The starting design is a 64-residue helical minibinder that rests its second and third helices against a largely helical face of its target, a beta-lactamase hydrolase-like protein phosphatase-like domain-containing protein from Cyanobacteriota.

Target sequence (possibly a single domain): MTDPIRPVNDDYSSAGQLTPEQIQQAAQQEFQAVLNLRSPHEPGTLPDEAEQVAAAGLGYAQAPVSPTTPEGESLAAALAALDGLPKPVLIHCRGGGRATAVALIAIATQDQLSRDAFLEQATAHGLGPEQPQIQQFLRDYYGDPVPARQEVG

Starting binder: MSEKSPEELLKEIEEKAEEIYEKSGNKTPLLIYKLLAKWPEPREEYYEYLKEILEAFKRKLENQ

Predicted starting complex, target first:
């Protein structure tokens, strides 16, 4: 079944992989752009997504963020792409977790949320510190220690 | 030569991020800068990212 589009705030909503129907619905729901956080090499991507989004009259950017590995440049690129798109933006990945995390990070830095307020928002949206983008954000913005599991033998 | 180094681009990114924060209260550009700057190795493979981000910040300041 299709994962629902979930509002995060007035500017950002998150979703899993968009279907062609959801792209049309996003235009009808007055979204102005789509941000795709999936790599083109991930399984189950929509191969003509950029064309379908443009045909629906929406802005489009793709800024791949790894589902498993925190990478500072990837997160920076996703945040910069999100900032440059007209709002409201529909952010999507495969299951919605990366999209929700990027939206919450953008909100937290725009609104200067405390660490505790950010974690309350993340929990309210079903995310915890196990999400790689949240781990990276906690480390790099709030100063949390580097996780031991990041070490490779 | 005529192109800026990755270090020079990062310094400009920081300056623009600080200016955006001062004008708007939005700290997202400073987070973006910090994520880019934590990679102290040569950044030639990421040079296009630095240029794109700097231009995005300049546009944001122009549009206010």
């Amino acid at each position: 079944m299709t994962d629902p589009i979930r509002p995060v705030n007035d500017d950002y909503s998150s979703a899993g992989q968009l279907t062609p129907e959801q792209i049309q619905q996003a235009a009808q729901q007055e979204f102005q752009a789509v941000l795709n956080l999936r790599s083109p090499h991930e399984p189950g991507t929509l191969p003509d997504e950029a064309e379908q989004v443009a045909a629906a009259g929406l802005g489009y950017a793709q800024a791949p963020v790894s589902p498993t590995t925190p990478e500072g440049e990837s997160l920076a690129a996703a945040l910069a792409a999100l900032d440059g798109l007209p709002k409201p933006v529909l952010i999507h990945c495969r299951g919605g977790g990366r999209a929700t995390a990027v939206a919450l990070i953008a909100i937290a830095t725009q609104d200067q949320l405390s660490r505790d307020a950010f974690l309350e928002q993340a929990t309210a949206h079903g995310l915890g510190p196990e999400q790689p983008q949240i781990q990276q954000f906690l480390r790099d913005y709030y100063g949390d220690p580097v996780p031991a599991r990041q070490e490779v033998g | 030569m005529s192109e800026k180094s990755p270090e020079e681009l990062l310094k400009e990114i920081e300056e623009k991020a600080e200016e955006i924060y001062e004008k708007s209260g939005n700290k997202t550009p400073l987070l973006i800068y910090k994520l880019l700057a934590k990679w102290p190795e040569p950044r030639e493979e990421y040079y296009e990212y630095l240029k794109e981000i700097l231009e995005a910040f300049k546009r944001k300041l122009e549009n206010q």

On binder helix 2, L31, I32 and L35 cover a patch that includes target A76, L79, F137 and Y141. Around it, binder K38 and K60 form salt bridges with target D140 and D83. All structures and effects here come from computation, not experiment. Each mutant is made from the best design so far, the incumbent, and compared with it. Edits always refer to the binder.

## Mutant 1: K38R/Y46Q

K38 pairs with target D140, and Y46 rests against target E73. Swap in K38R/Y46Q and the binder is predicted to bind about as well as the incumbent, which stays. R38 keeps the salt bridge, while Q46 only grazes E73, suggesting that the ring's contact contributes little in this design.

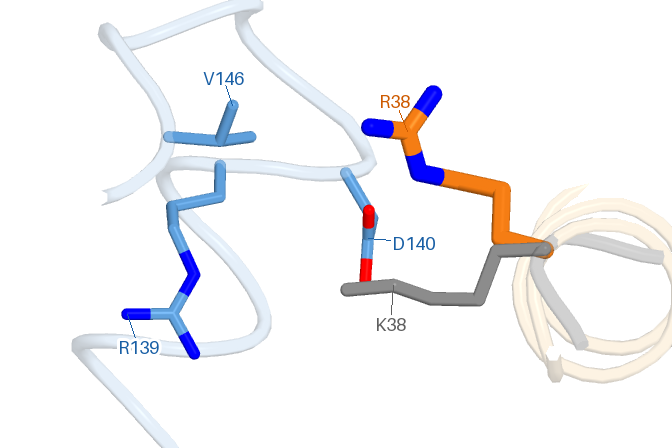
K38R near target R139, D140 and V146, with the old side chain gray, the new one orange and target residues blue. Dashes in these pictures mark polar contacts in a single prediction; the text follows the consensus of the predictions, so the two can differ.

## Mutant 2: K27H/L35Y/K38I

K27 lies against target T109, Q112 and Y141, L35 against a patch including L75 and A76, and K38 against D140. This mutant is predicted to bind more loosely than the incumbent. The model cannot place it reliably, so any explanation is tentative: tyrosine may crowd the leucine's site, and isoleucine cannot form a salt bridge.

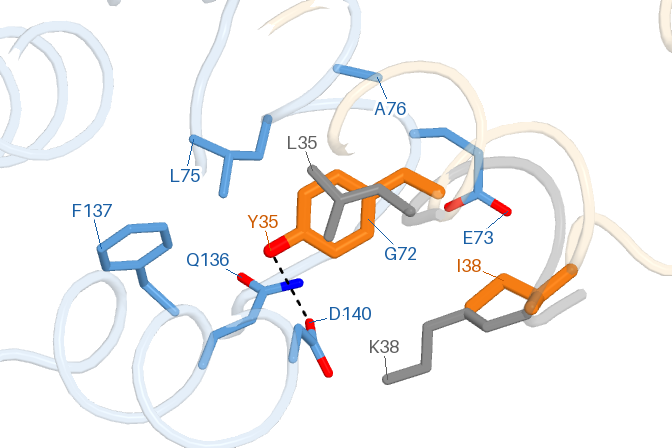
L35Y and K38I with target L75, A76, Q136 and D140.

## Mutant 3: L31K/Y49F

L31 nestles among target L79, T109, F137 and Y141, and Y49 touches target A77. Predicted affinity for this variant is far lower than the incumbent's. No trustworthy pose emerges. Burying a charge among mostly nonpolar side chains is usually costly, which makes L31K the likelier culprit.

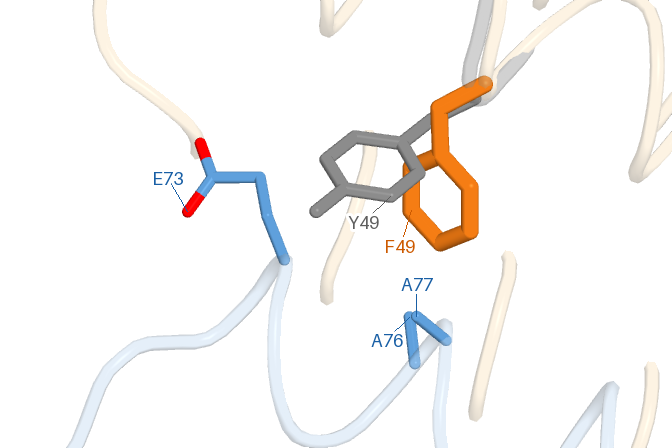
Y49F, overlaid on the incumbent's pose, with target E73, A76 and A77.

## Mutant 4: Y21S/I32M

Y21, on helix 1, only brushes target Q112, while I32 sits on target A76, L79 and A80. In predicted binding, Y21S/I32M is impaired, and its position on the target is uncertain. Flexible methionine may fit this shallow surface less well than branched isoleucine, or losing the tyrosine may unsettle the binder's fold.

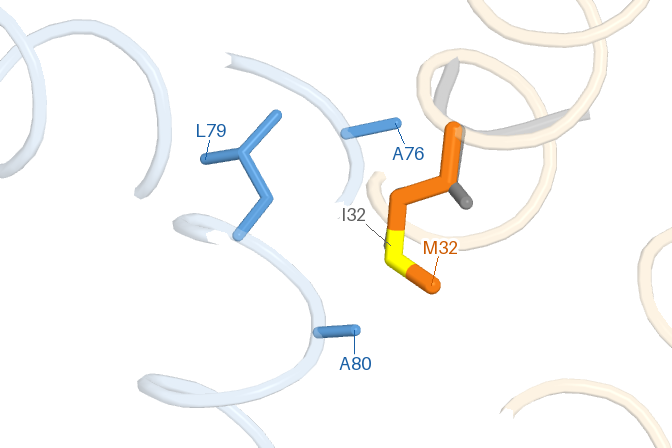
I32M with target A76, L79 and A80.

## Mutant 5: L31M/K38M/K60I

L31 occupies the site beside target F137 and Y141, and the lysines pair with target D140 and D83. Here is what these edits do: they sharply lower predicted affinity. There is no dependable pose to inspect. Giving up both salt bridges could hurt, as could a longer side chain at 31.

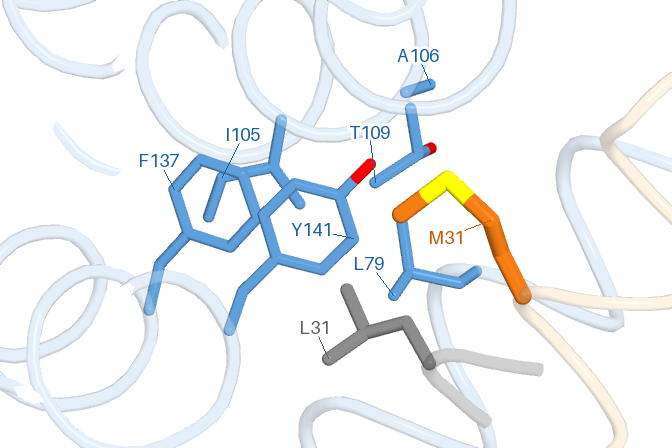
L31M, overlaid on the incumbent's pose, with target L79, T109, F137 and Y141.

## Mutant 6: N26S/T28V

N26 touches target Q110, while T28 touches target L79 and hydrogen-bonds to T109. Swap in N26S/T28V and the model predicts a weaker binder, with no clear docking position. Valine has threonine's shape without its hydroxyl, so a missing bond to T109 is a plausible cause, though N26S may share the blame.

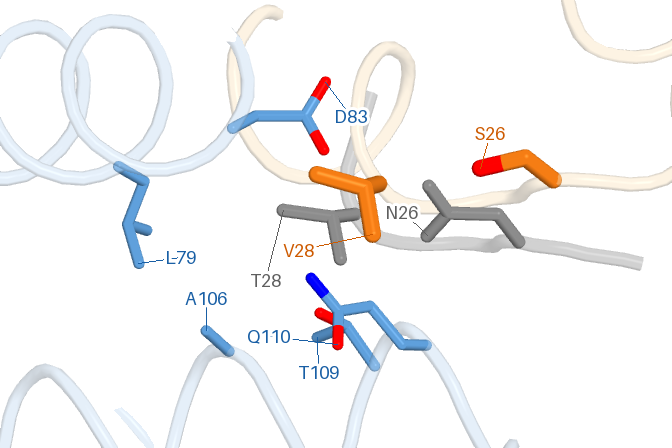
T28V and N26S with target L79, D83, T109 and Q110.

## Mutant 7: Y21L/Y49F

Y21 skims target Q112, and Y49 leans on target A77. The prediction for this pair is looser binding than the incumbent's, without a settled pose. Such modest contacts do not explain the loss. Each position has now been changed in two weaker mutants, but never alone.

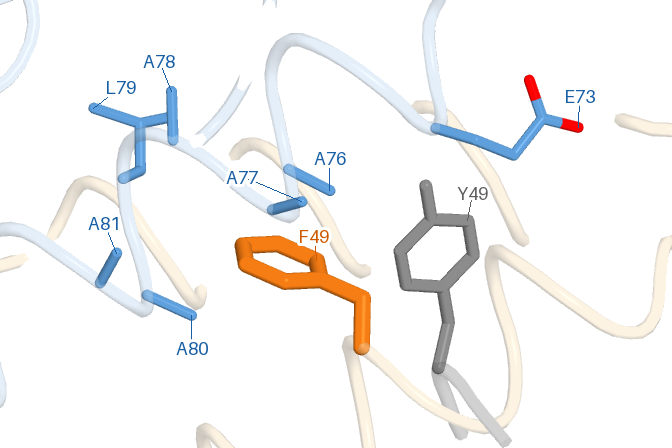
Y49F, overlaid on the incumbent's pose, with target E73, A76, A77 and A80.

## Mutant 8: L31A/A56V

L31 contacts target L79, T109, F137 and Y141, whereas A56 on helix 3 has no lasting target contact. Predicted affinity for this variant is far higher, and it becomes the incumbent, carrying both edits forward.

A31 touches just T109 and Y141, and V56 lightly meets target A80 and G84. Nearby hydrogen bonds rearrange: the backbones of binder G25 and K27 trade their bonds with target Q112 and T109 for bonds with Q110, and K27 gains one to Q112. The smaller residue may let helix 2 settle differently while valine fills space under helix 3, but their contributions cannot be separated.

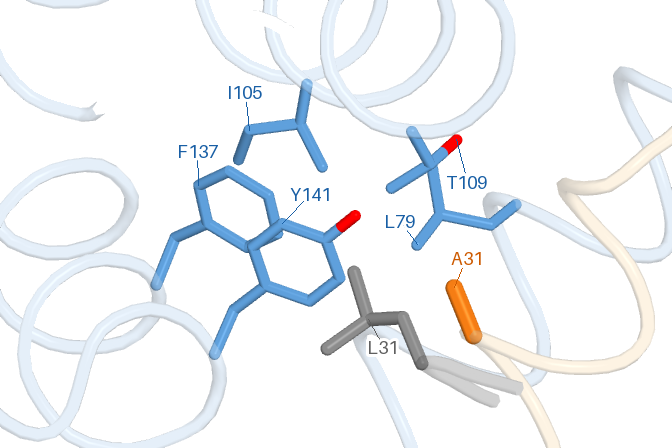
L31A with target L79, T109, F137 and Y141.

## Mutant 9: N26Q/Y46F/Y49F

In the new incumbent, N26 hydrogen-bonds to target D83, Y46 touches target E73, and Y49 spans E73, S74 and A77. Modelled binding is severely impaired. Q26 makes no stable contact, and the backbone bonds to target Q110 disappear. Both phenylalanines still reach E73, but F49 loses S74, and binder I53 leaves target A76. The longer glutamine may disrupt the loop's bonding, though the missing hydroxyls could also matter.

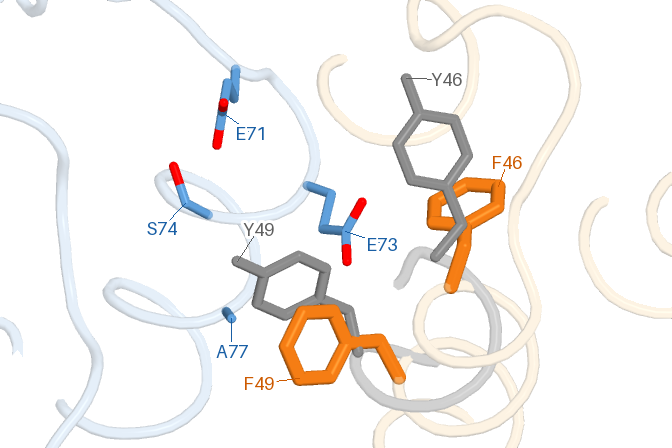
Y49F and Y46F with target E71, E73, S74 and A77.

## Mutant 10: N26D/E52T

N26 bonds to target D83, and E52 has no regular partner on the target. Together these edits cut predicted affinity steeply. T52 also stays clear of the target, but D26 puts a negative charge beside D83. The backbone bonds to Q110 are lost, as is binder T28's bond to T109. Repulsion between the aspartates probably displaces the loop.

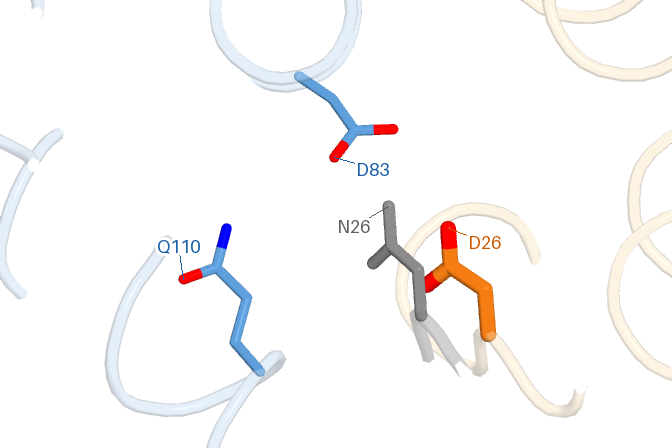
N26D with target D83 and Q110.

## Mutant 11: I32Y/Y46H

I32 covers target A76, L79 and A80, and Y46 meets target E73. Swap in I32Y/Y46H and the binder is expected to be much weaker. Its placement is unreliable, but a large ring would plausibly hold helix 2 away from a surface built of small alanines. The histidine's share is unknown.

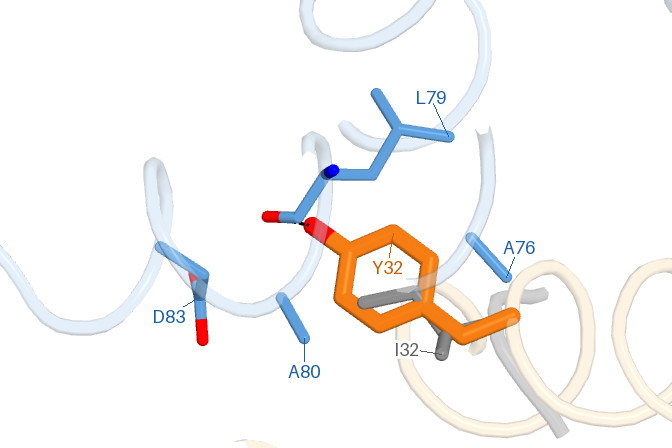
I32Y with target A76, L79, A80 and D83.

## Mutant 12: T28F/I32S/Y49K

T28 bonds to target T109 and the Q110 backbone, I32 lies over L79 and A80, and Y49 stretches from E73 to A77. This combination is predicted to bind far more loosely and finds no convincing pose. It removes a hydrogen-bonding hydroxyl, a nonpolar contact and a broad ring at once, any of which could matter.

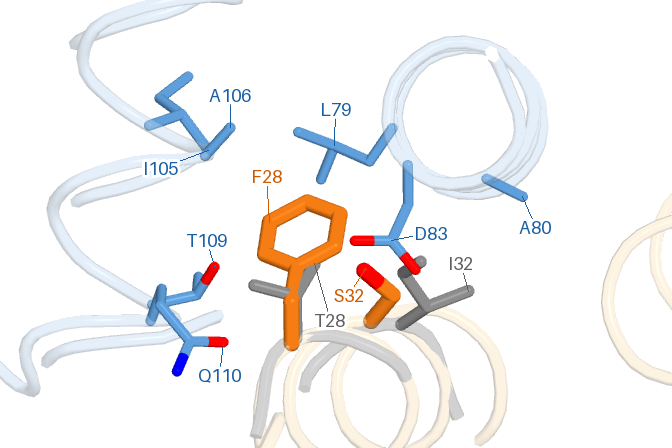
T28F and I32S, overlaid on the incumbent's pose, with target L79, A80, T109 and Q110.

## Mutant 13: K38Q/K60R

K38 now touches target D140 without a salt bridge, while K60 forms one with D83 and also bonds to its backbone. Predicted affinity for this variant is similar to that of the incumbent, which stays. Q38 still touches D140, and R60 keeps both bonds to D83. Elsewhere, binder L35 gains target Y141, while G25 and T28 lose bonds to Q110 and I32 leaves A76. Position 38 apparently need not be charged here.

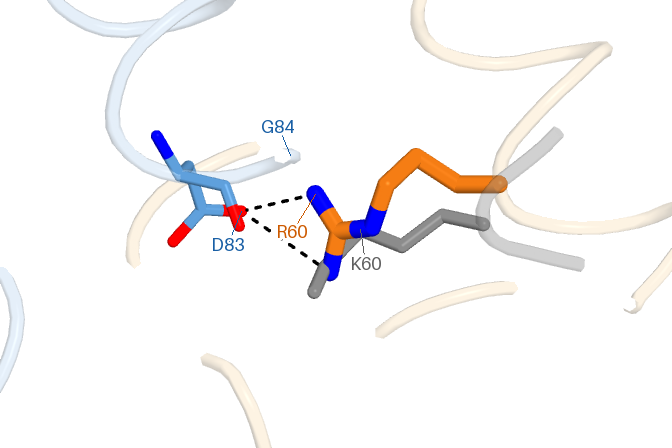
K60R with target D83 and G84.

## Mutant 14: K27H/A31N/I53L

K27 bonds to target Q110 and Q112, A31 sits against T109 and Y141, and I53 covers A76, A77 and A80. In predicted binding, this mutant is badly impaired, and no pose is well supported. Asparagine may be too large and polar for the alanine's site, although the other edits also disturb interface residues.

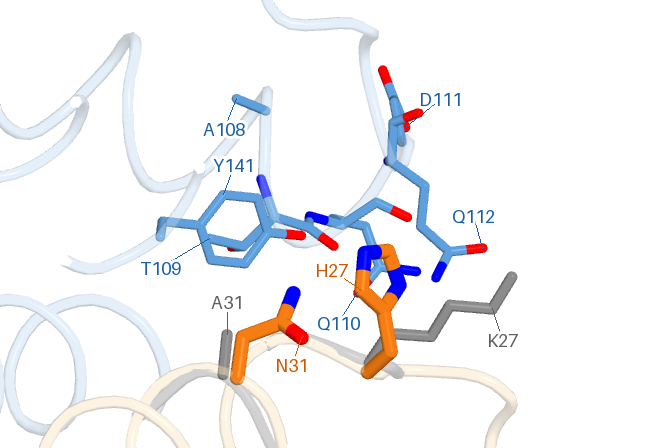
K27H and A31N, overlaid on the incumbent's pose, with target T109, Q110, Q112 and Y141.

## Mutant 15: N26L/L35Y

N26 bonds to target D83, and L35 in this incumbent touches only D140. Here the edits lower predicted affinity by a wide margin, leaving the pose unresolved. Leucine cannot replace asparagine's hydrogen bond, and tyrosine, also present in mutant 2, may be too rigid and bulky at 35.

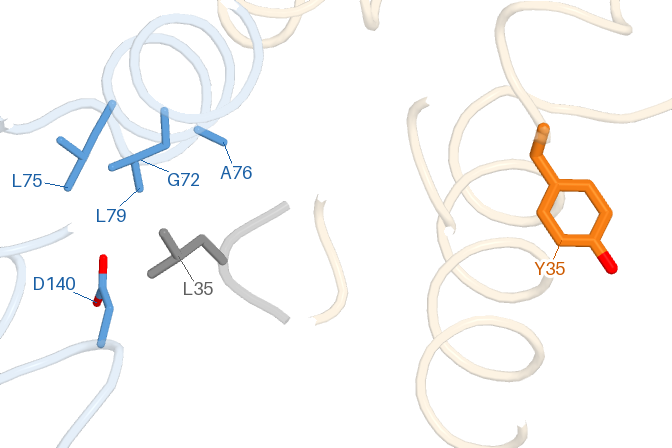
L35Y, overlaid on the incumbent's pose, with target L75, A76, L79 and D140.

## Mutant 16: I32T/F57L

I32 rests on target A76, L79 and A80, while F57 just reaches A80. Swap in I32T/F57L and the prediction is a much weaker binder with no credible pose. Threonine keeps the branching but is smaller and polar. Every replacement of I32 has accompanied a loss, suggesting a need for both its shape and its nonpolar character, though none was tested alone.

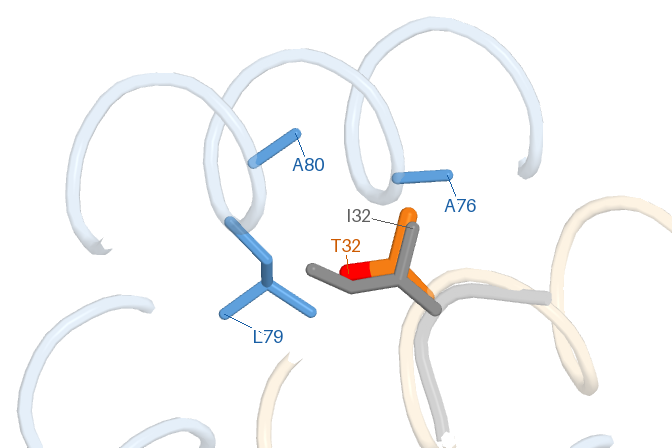
I32T with target A76, L79 and A80.

## Mutant 17: R43K/F57A

R43, in the loop before helix 3, forms a salt bridge with target E73, and F57 grazes A80. Predicted binding is far looser than the incumbent's, and the docking is uncertain. Lysine keeps the charge but may lack arginine's reach. Alternatively, removing the phenylalanine ring may weaken the binder's own packing.

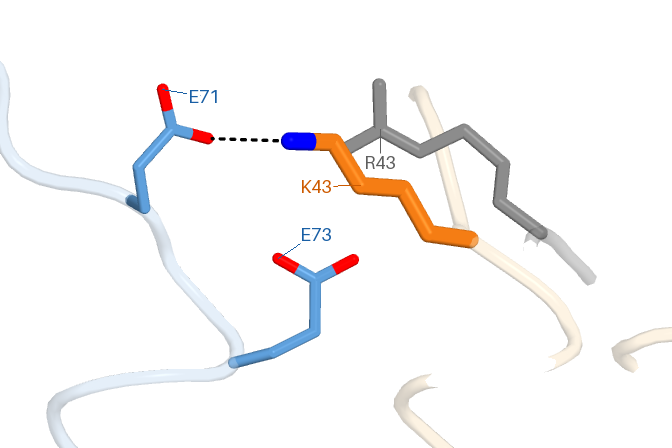
R43K with target E71 and E73.

## Mutant 18: E14L/L35M/E52T

Neither E14 nor E52 holds a contact with the target, and L35 touches only D140. Predicted affinity for this variant is higher, so it becomes the incumbent with all three edits.

M35 reaches target L75, L79, F137 and Y141 as well as D140, and binder W39 picks up V146. Meanwhile, T28's bond to Q110 and the packing of I32 on A76 and K60 on D83 are lost. Flexible methionine probably threads into a nonpolar recess that leucine was missing. L14 and T52 stay off the interface, but could help indirectly. The presence of E52T here also strengthens the case against N26D in mutant 10.

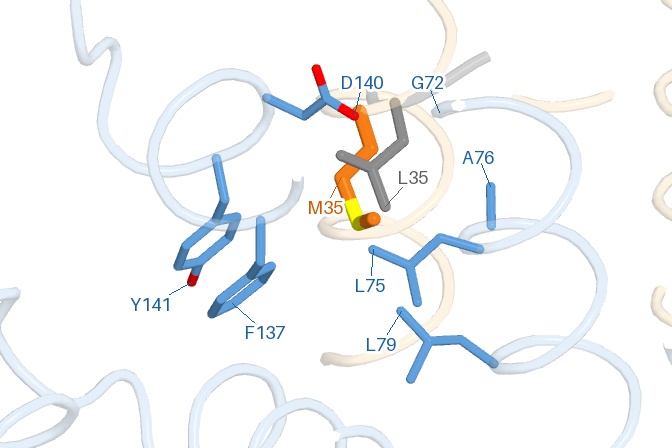
L35M with target L75, L79, F137, D140 and Y141.

## What this target wants

The best design overall is mutant 18, which carries E14L/L31A/L35M/E52T/A56V. It has a confidently modelled interface and is predicted to bind far better than the start.

Final binder: MSEKSPEELLKEILEKAEEIYEKSGNKTPLAIYKMLAKWPEPREEYYEYLKTILEVFKRKLENQ

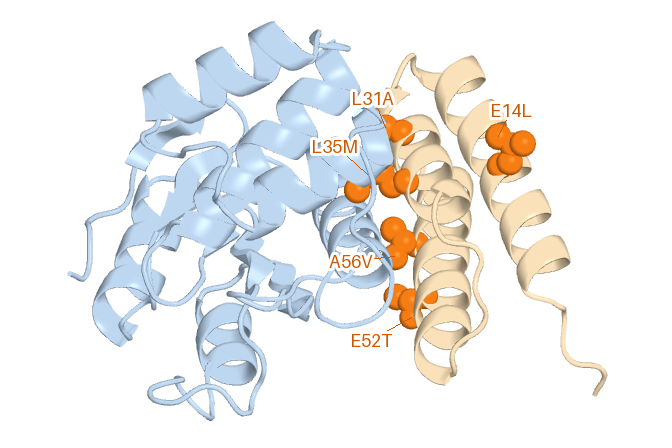
The final complex, with the target pale blue, the binder pale orange and side chains that differ from the start as orange spheres.

The predictions favor a closely fitted nonpolar center. On the binder, that means a small alanine at 31 against target T109 and Y141, isoleucine at 32 over L79 and A80, and flexible methionine at 35 reaching L75 and F137. Binder I53 and V56 add branched side chains over the target's alanine-rich helix, with Y49 alongside.

At the edges, they favor polar partners: binder N26 and a lysine or arginine at 60 for target D83, T28 for T109, K27 for Q110 and Q112, and R43 for E73. Position 38 tolerates lysine, arginine or glutamine.

They disfavor an acid at 26, larger or polar residues at 31, replacing I32, and bulky rings at 28 or 35. Binder Y21 and F57 also seem worth keeping despite their slight target contact. Because every mutant combines edits, these preferences for individual positions remain inferences.